Substitutions in a minibinder against a DUF2442 protein

The target is a bacterial DUF2442 domain-containing protein.

Target sequence: MNTLTVEKTKLPMILGLKFEGKQIQVKLSDGRILSLPLVWYPKLATASKRQLENFKISPAGYGIHWPELDEDLSVHGFLFPNK

Starting binder sequence: SREFRRAIREYREIFARLIRKLRREIAGDSPEERQRKAQFFLNFAANELDALAEQQSAKEPEEADEAREMTEELLEEVREALEELLEELEAADQ

The predicted pose of the binder on its target:
């Protein structure tokens, strides 16, 4: 039996993104700024600046999708990277 | 609200797309790894939908119960889709 159970965790929302050098800076609603190397995300690392700036933040503010690159990131993934 | 209902439709499409990506990612995994990754996804979906309902409840309190019902219904759809995915992959393993 493949039973799945829900566990909810309060997470900060994404307020914005900046692309600085070889890093993506993610501003969060709790005041933190996460700076992550683009090289960790091959689809982002090889994209042009225009493609990187073409992203959508999910309605509740926890997800980022790049339609042209078919790449998805989330606050949960940023804060719990071993998952 | 119309804005809230649009967000629900958007999440339905987002979750459908992500579940398709998840299926490809876990097809070669063990049943235990599949369960763990599906559980992680369900919790991700739950956090997104809970936040959406909370935002709607703060904005339009008289619609809070409806918002909670709609997000819970969508989360149940996600749970069912994930459980079906796990069963399909288990069957394919034979």
């Amino acid at each position: 039996m493949n039973t799945l159970t829900v566990e909810k965790t309060k997470l900060p929302m994404i307020l914005g993104l900046k692309f600085e050098g070889k890093q993506i800076q993610v501003k969060l609603s709790d005041g933190r700024i996460l700076s992550l190397p683009l090289v960790w995300y091959p689809k982002l690392a090889t994209a042009s600046k225009r493609q990187l700036e073409n992203f959508k933040i999910s309605p509740a503010g926890y997800g980022i999708h790049w339609p042209e690159l078919d790449e998805d990131l989330s606050v949960h993934g940023f804060l719990f990277p071993n998952k | 609200s119309r804005e809230f209902r649009r967000a629900i439709r958007e999440y339905r499409e987002i979750f459908a797309r992500l579940i398709r990506k998840l299926r490809r990612e876990i097809a070669g995994d063990s049943p235990e790894e599949r369960q763990r990754k599906a559980q992680f996804f369900l919790n991700f979906a739950a956090n997104e939908l809970d936040a959406l309902a909370e935002q709607q409840s703060a904005k339009e309190p008289e619609e809070a119960d409806e918002a909670r019902e709609m997000t819970e219904e969508l989360l149940e759809e996600v749970r069912e889709a994930l459980e079906e995915l796990l069963e399909e992959l288990e069957a394919a393993d034979q």

Every structure and every judgment of binding below comes from computation rather than experiment.

(1) E48→Q is expected to reduce affinity relative to the starting design, which remains the running best. In helix 2 of the binder, E48 lies against target Y62 and hydrogen-bonds to target S58 and the G63 backbone. Glutamine keeps the S58 and Y62 contacts but loses the backbone bond. The side chains are alike in size, so the site probably prefers a charged acceptor.

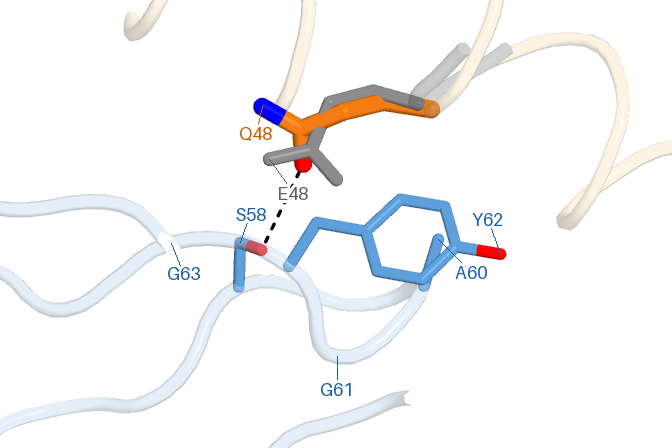
E48→Q beside target S58, Y62 and G63, with the old side chain gray, the new one orange and target residues blue. Each close-up shows one of several predicted models, with close polar atoms joined by dashes; some don't hold up in repeat predictions, and the text doesn't count them.

(2) Q55→I leaves predicted affinity about the same and is not kept. This helix 2 glutamine hydrogen-bonds to the backbone of target A60, which isoleucine only grazes. The bond appears dispensable.

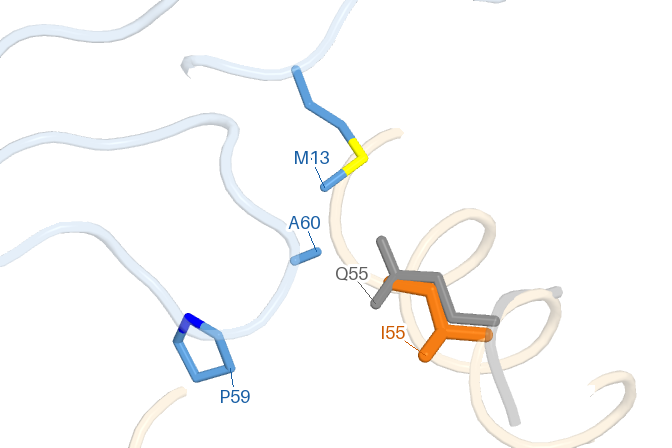
Q55→I near target M13, P59 and A60.

(3) No appreciable change in affinity is expected from E87→N, and it is set aside. In helix 3, a glancing contact with target N2 becomes a hydrogen bond. Such a bond may gain little if it merely replaces one to water.

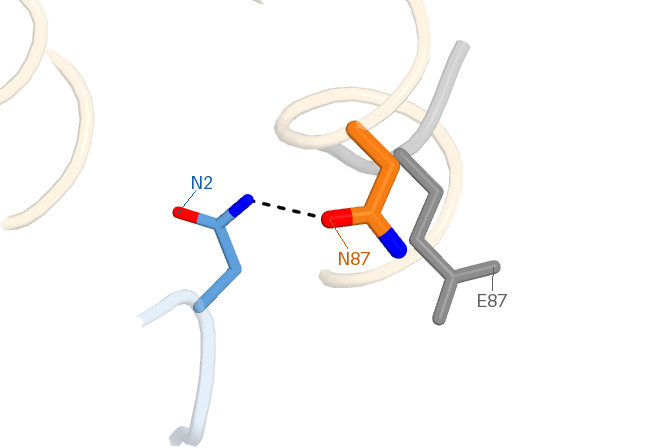
E87→N beside target N2.

(4) E83→L is predicted to be neutral for affinity and is not adopted. The helix 3 glutamate rests on target L4 and hydrogen-bonds to its backbone. Leucine gives up the bond and spreads across target N2, T3 and L4, while binder A38 and L86 lose their packing against L4. Gains and losses plausibly cancel.

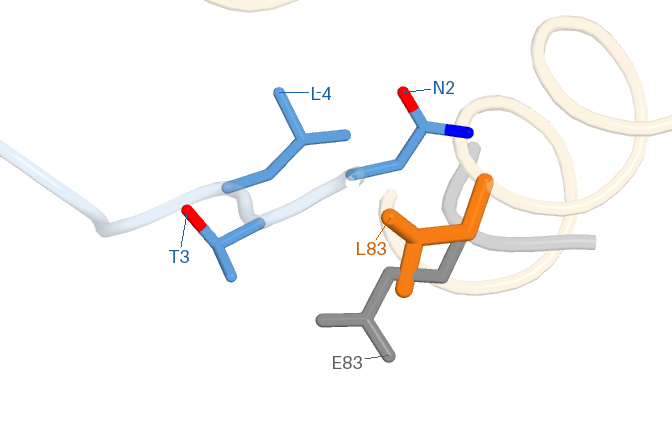
E83→L with target N2, T3 and L4.

(5) E48→K is expected to reduce affinity greatly and is rejected. The mutant cannot be placed reliably on the target, so its contacts are unknown. Glutamate accepts hydrogen bonds from target S58 and the G63 backbone, a role that the positively charged tip of lysine cannot fill.

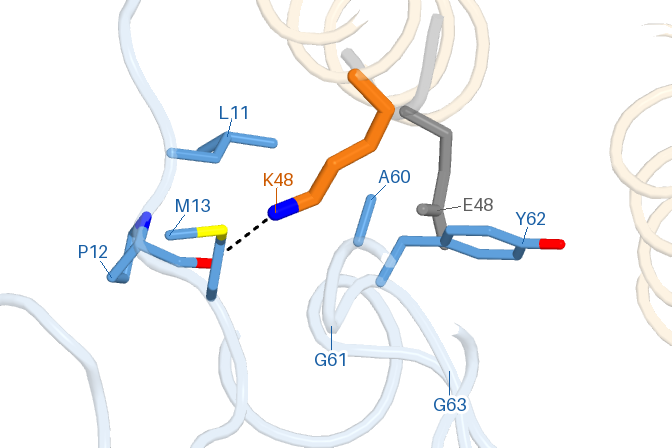
E48→K near target M13, A60, Y62 and G63.

(6) A large reduction in affinity is expected for A7→W + E10→I, and neither substitution is kept. Both original helix 1 residues lie against target P59, and the mutant has no dependable bound arrangement. Tryptophan may be too bulky for the alanine's place, but its effect cannot be separated from that of isoleucine.

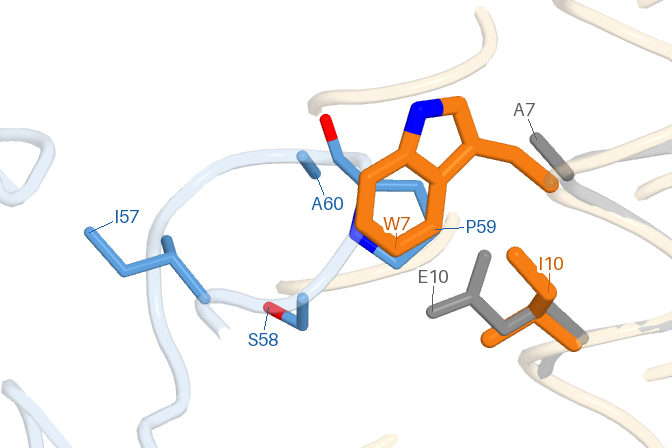
A7→W + E10→I, laid onto the running best's pose, near target S58, P59 and A60.

(7) K21→L is expected to reduce affinity sharply, so lysine stays. From helix 1, K21 forms salt bridges with target D70 and D72 and a hydrogen bond to the D70 backbone, despite the like charge of target K43 nearby. Leucine can supply none of these bonds, which may explain why no convincing complex emerges.

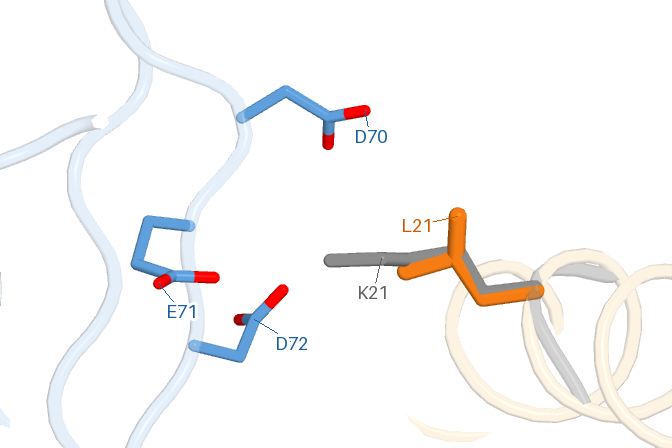
K21→L, overlaid on the running best's pose, beside target D70, E71 and D72.

(8) With L86→E, expected affinity hardly moves, and the running best stands. The helix 3 leucine sits against target N2 and L4, whereas glutamate only brushes L4. Binder Q35 also loses its bond to the target T3 backbone. This part of the interface seems to tolerate some loosening.

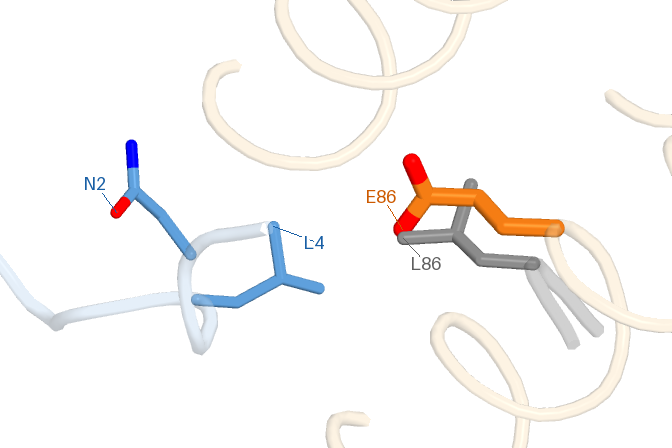
L86→E near target N2 and L4.

(9) Y11→R is expected to reduce affinity severely and is discarded. The helix 1 tyrosine covers target S58, P59 and A60, hydrogen-bonding to S58 and the A60 backbone. With arginine, the binder's placement becomes uncertain. A flexible, charged chain is probably a poor replacement for a ring that both fits the loop and positions a hydroxyl.

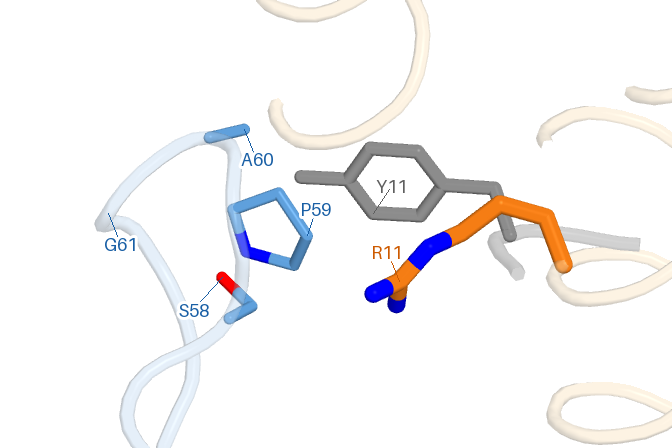
Y11→R beside target S58, P59, A60 and G61.

(10) Reduced affinity is expected for E48→G, which is not retained. Glycine loses the bonds to target S58 and G63 and scarcely reaches A60 and Y62. Binder Y11 shifts its backbone bond from target A60 to P59, and binder F44 and Q55 gain packing, without making up the loss. Taken with glutamine and lysine, this points to a need for the carboxylate.

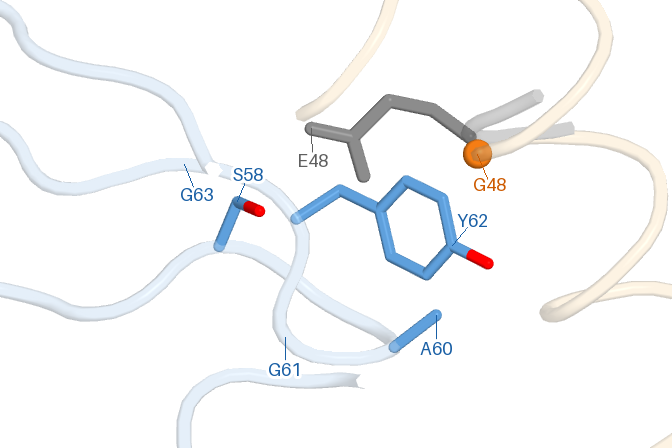
E48→G with target S58, A60, Y62 and G63.

(11) L18→Q + F40→R is expected to enhance affinity, and this mutant becomes the running best. In helix 1, glutamine lies against target D72 as leucine did, perhaps offering the acid a more suitable polar neighbor. In helix 2, position 40 trades packing against target H76 and K83 for N82. Among other shifts, binder R17 leaves target H65 and gains a salt bridge to D70, while binder I14 meets H65. Neither substitution can be credited alone.

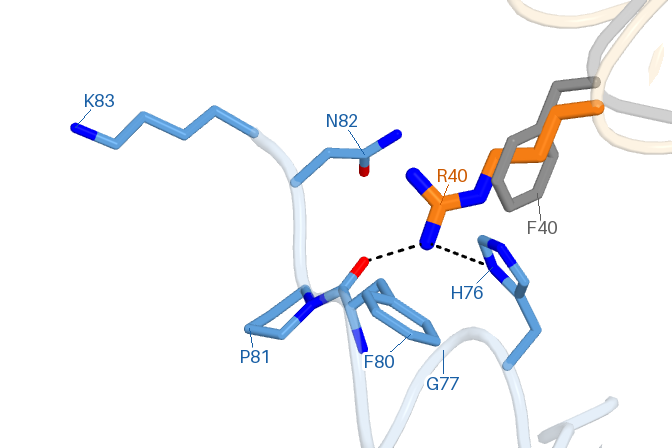
F40→R near target H76, N82 and K83.

(12) Q35→R makes little difference to predicted affinity and is dropped. This helix 2 position moves its backbone hydrogen bond from target T3 to N2. Binder L86, E87 and E90 lose their contacts with N2, while binder R40 gains a hold on target K83. The exchange appears roughly even.

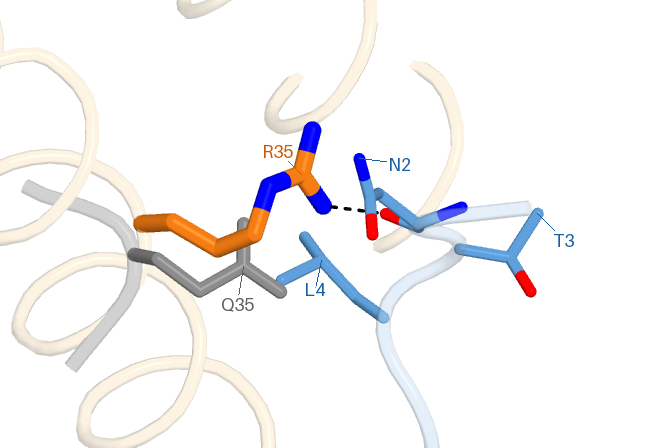
Q35→R beside target N2, T3 and L4.

(13) Enhanced affinity is expected from M70→E, which is carried forward. Neither side chain at this helix 3 position makes lasting contact with the target. Binder R40 gains a hydrogen bond to the target K83 backbone, but that bond also appears in mutant 12 without net benefit. The contacts do not clearly explain the gain.

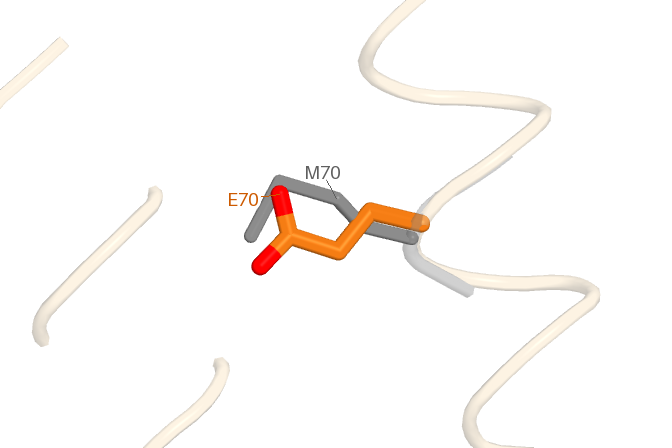
M70→E, with no target residue close enough to draw.

(14) E60→N is expected to leave affinity essentially unchanged and is not taken up. Both residues sit in a binder loop without steadily engaging the target. A new contact between binder E83 and target N2 brings no evident advantage.

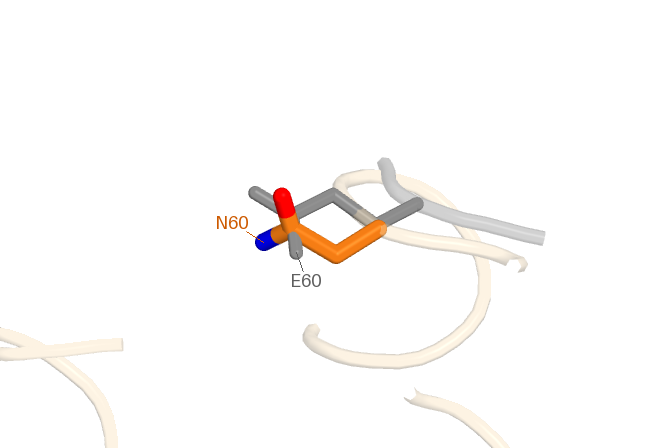
E60→N, with no target residue within drawing range.

(15) K21→G + R79→V is expected to reduce affinity, and the pair is rejected. In the running best, K21 lies against target D70 and forms salt bridges with E71 and D72. Glycine loses all of this, and binder R17 also loses its bridge to D70. Position 79 in helix 3 only skims target L4 before and after. Given mutant 7, loss of the lysine is the likelier cause, although valine may contribute.

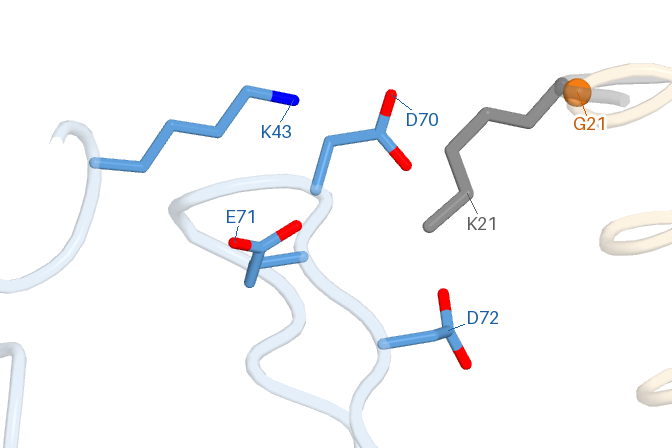
K21→G near target K43, D70, E71 and D72.

(16) Predicted affinity holds steady with D50→E, so aspartate stays. Either acid reaches from helix 2 to form a salt bridge with target K8. Binder A46 loses contact with K8 and binder N47 its bond to the target T9 backbone, at no apparent cost. The charge pair seems to accommodate either length.

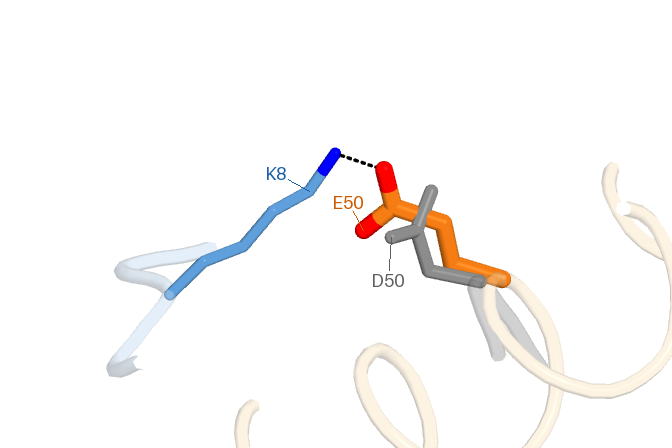
D50→E beside target K8.

(17) R40→A is expected to reduce affinity and is not kept. Arginine hydrogen-bonds to the backbone of target K83, whereas alanine makes no sustained contact. This suggests that a long donor side chain is useful here, though it does not show whether arginine alone outperforms the original phenylalanine.

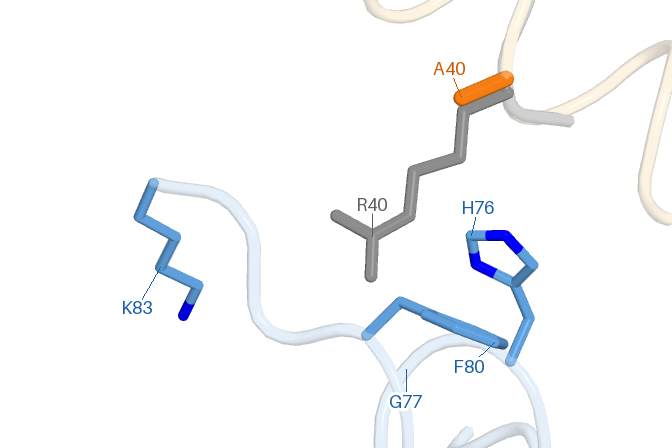
R40→A near target H76, F80 and K83.

(18) A16→P is expected to enhance affinity and joins the running best. Neither residue steadily touches the target, but the binder's neighboring helix 1 residues rearrange. R17 leaves target P67 and D70 to hydrogen-bond with H65, I14 loses contact with that histidine, and Q18 gains a hydrogen bond to target D72. Proline usually disturbs a helix, and a local distortion may reposition these side chains favorably.

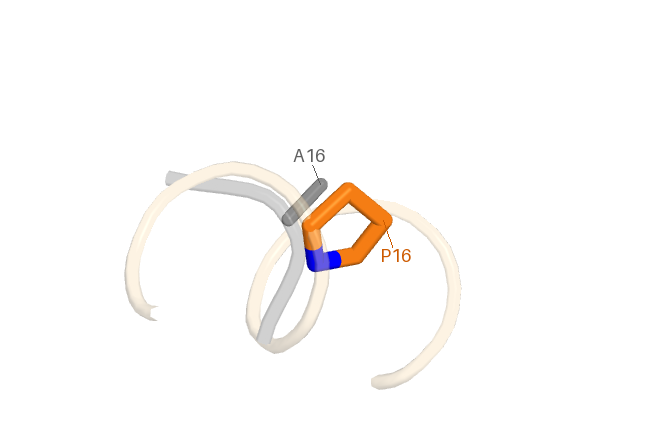
A16→P, with no target residue near enough to show.

The overall best design carries L18→Q + F40→R + M70→E + A16→P. Its interface is modelled with confidence, and its predicted affinity is far higher than that of the starting design.

Final binder sequence: SREFRRAIREYREIFPRQIRKLRREIAGDSPEERQRKAQRFLNFAANELDALAEQQSAKEPEEADEAREETEELLEEVREALEELLEELEAADQ

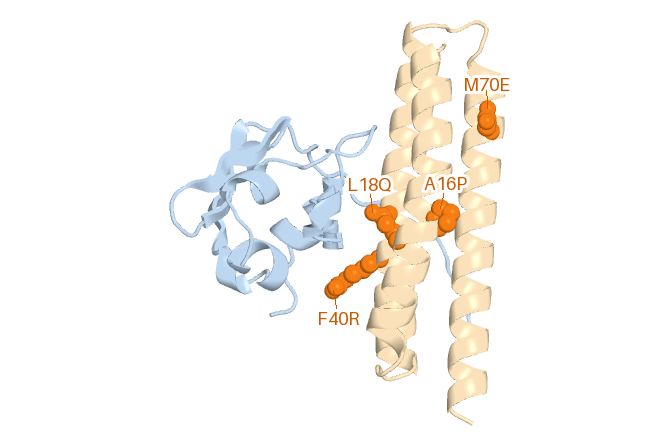
The whole final complex, with the target pale blue, the binder pale orange and side chains that differ from the start as orange spheres.

The predictions favor a binder that fits the target's S58–G63 segment and complements its acidic D70–D72 strand. At the first site, they favor glutamate at binder position 48 to accept hydrogen bonds and tyrosine at 11 to combine packing with a backbone bond, with binder A7 and E10 against target P59. At the second, they favor lysine at 21, accompanied in the final model by binder R17, Q18 and R24. They disfavor removing or reversing the charge at 48, placing arginine at 11, removing the lysine at 21, and pairing tryptophan at 7 with isoleucine at 10.

Binder helices 2 and 3 hold the target's N-terminal stretch, with L42, L82 and L86 around target L4, the amides of Q39 and N43 bonding to the target backbone, and an acid at 50 meeting target K8. The single substitutions tried along this stretch leave predicted affinity about the same. At binder position 40, arginine is favored over alanine, although its contact with target K83 does not persist in the final model. Proline at 16 and glutamate at 70 are favored without steady target contacts, so positions outside the interface also deserve attention.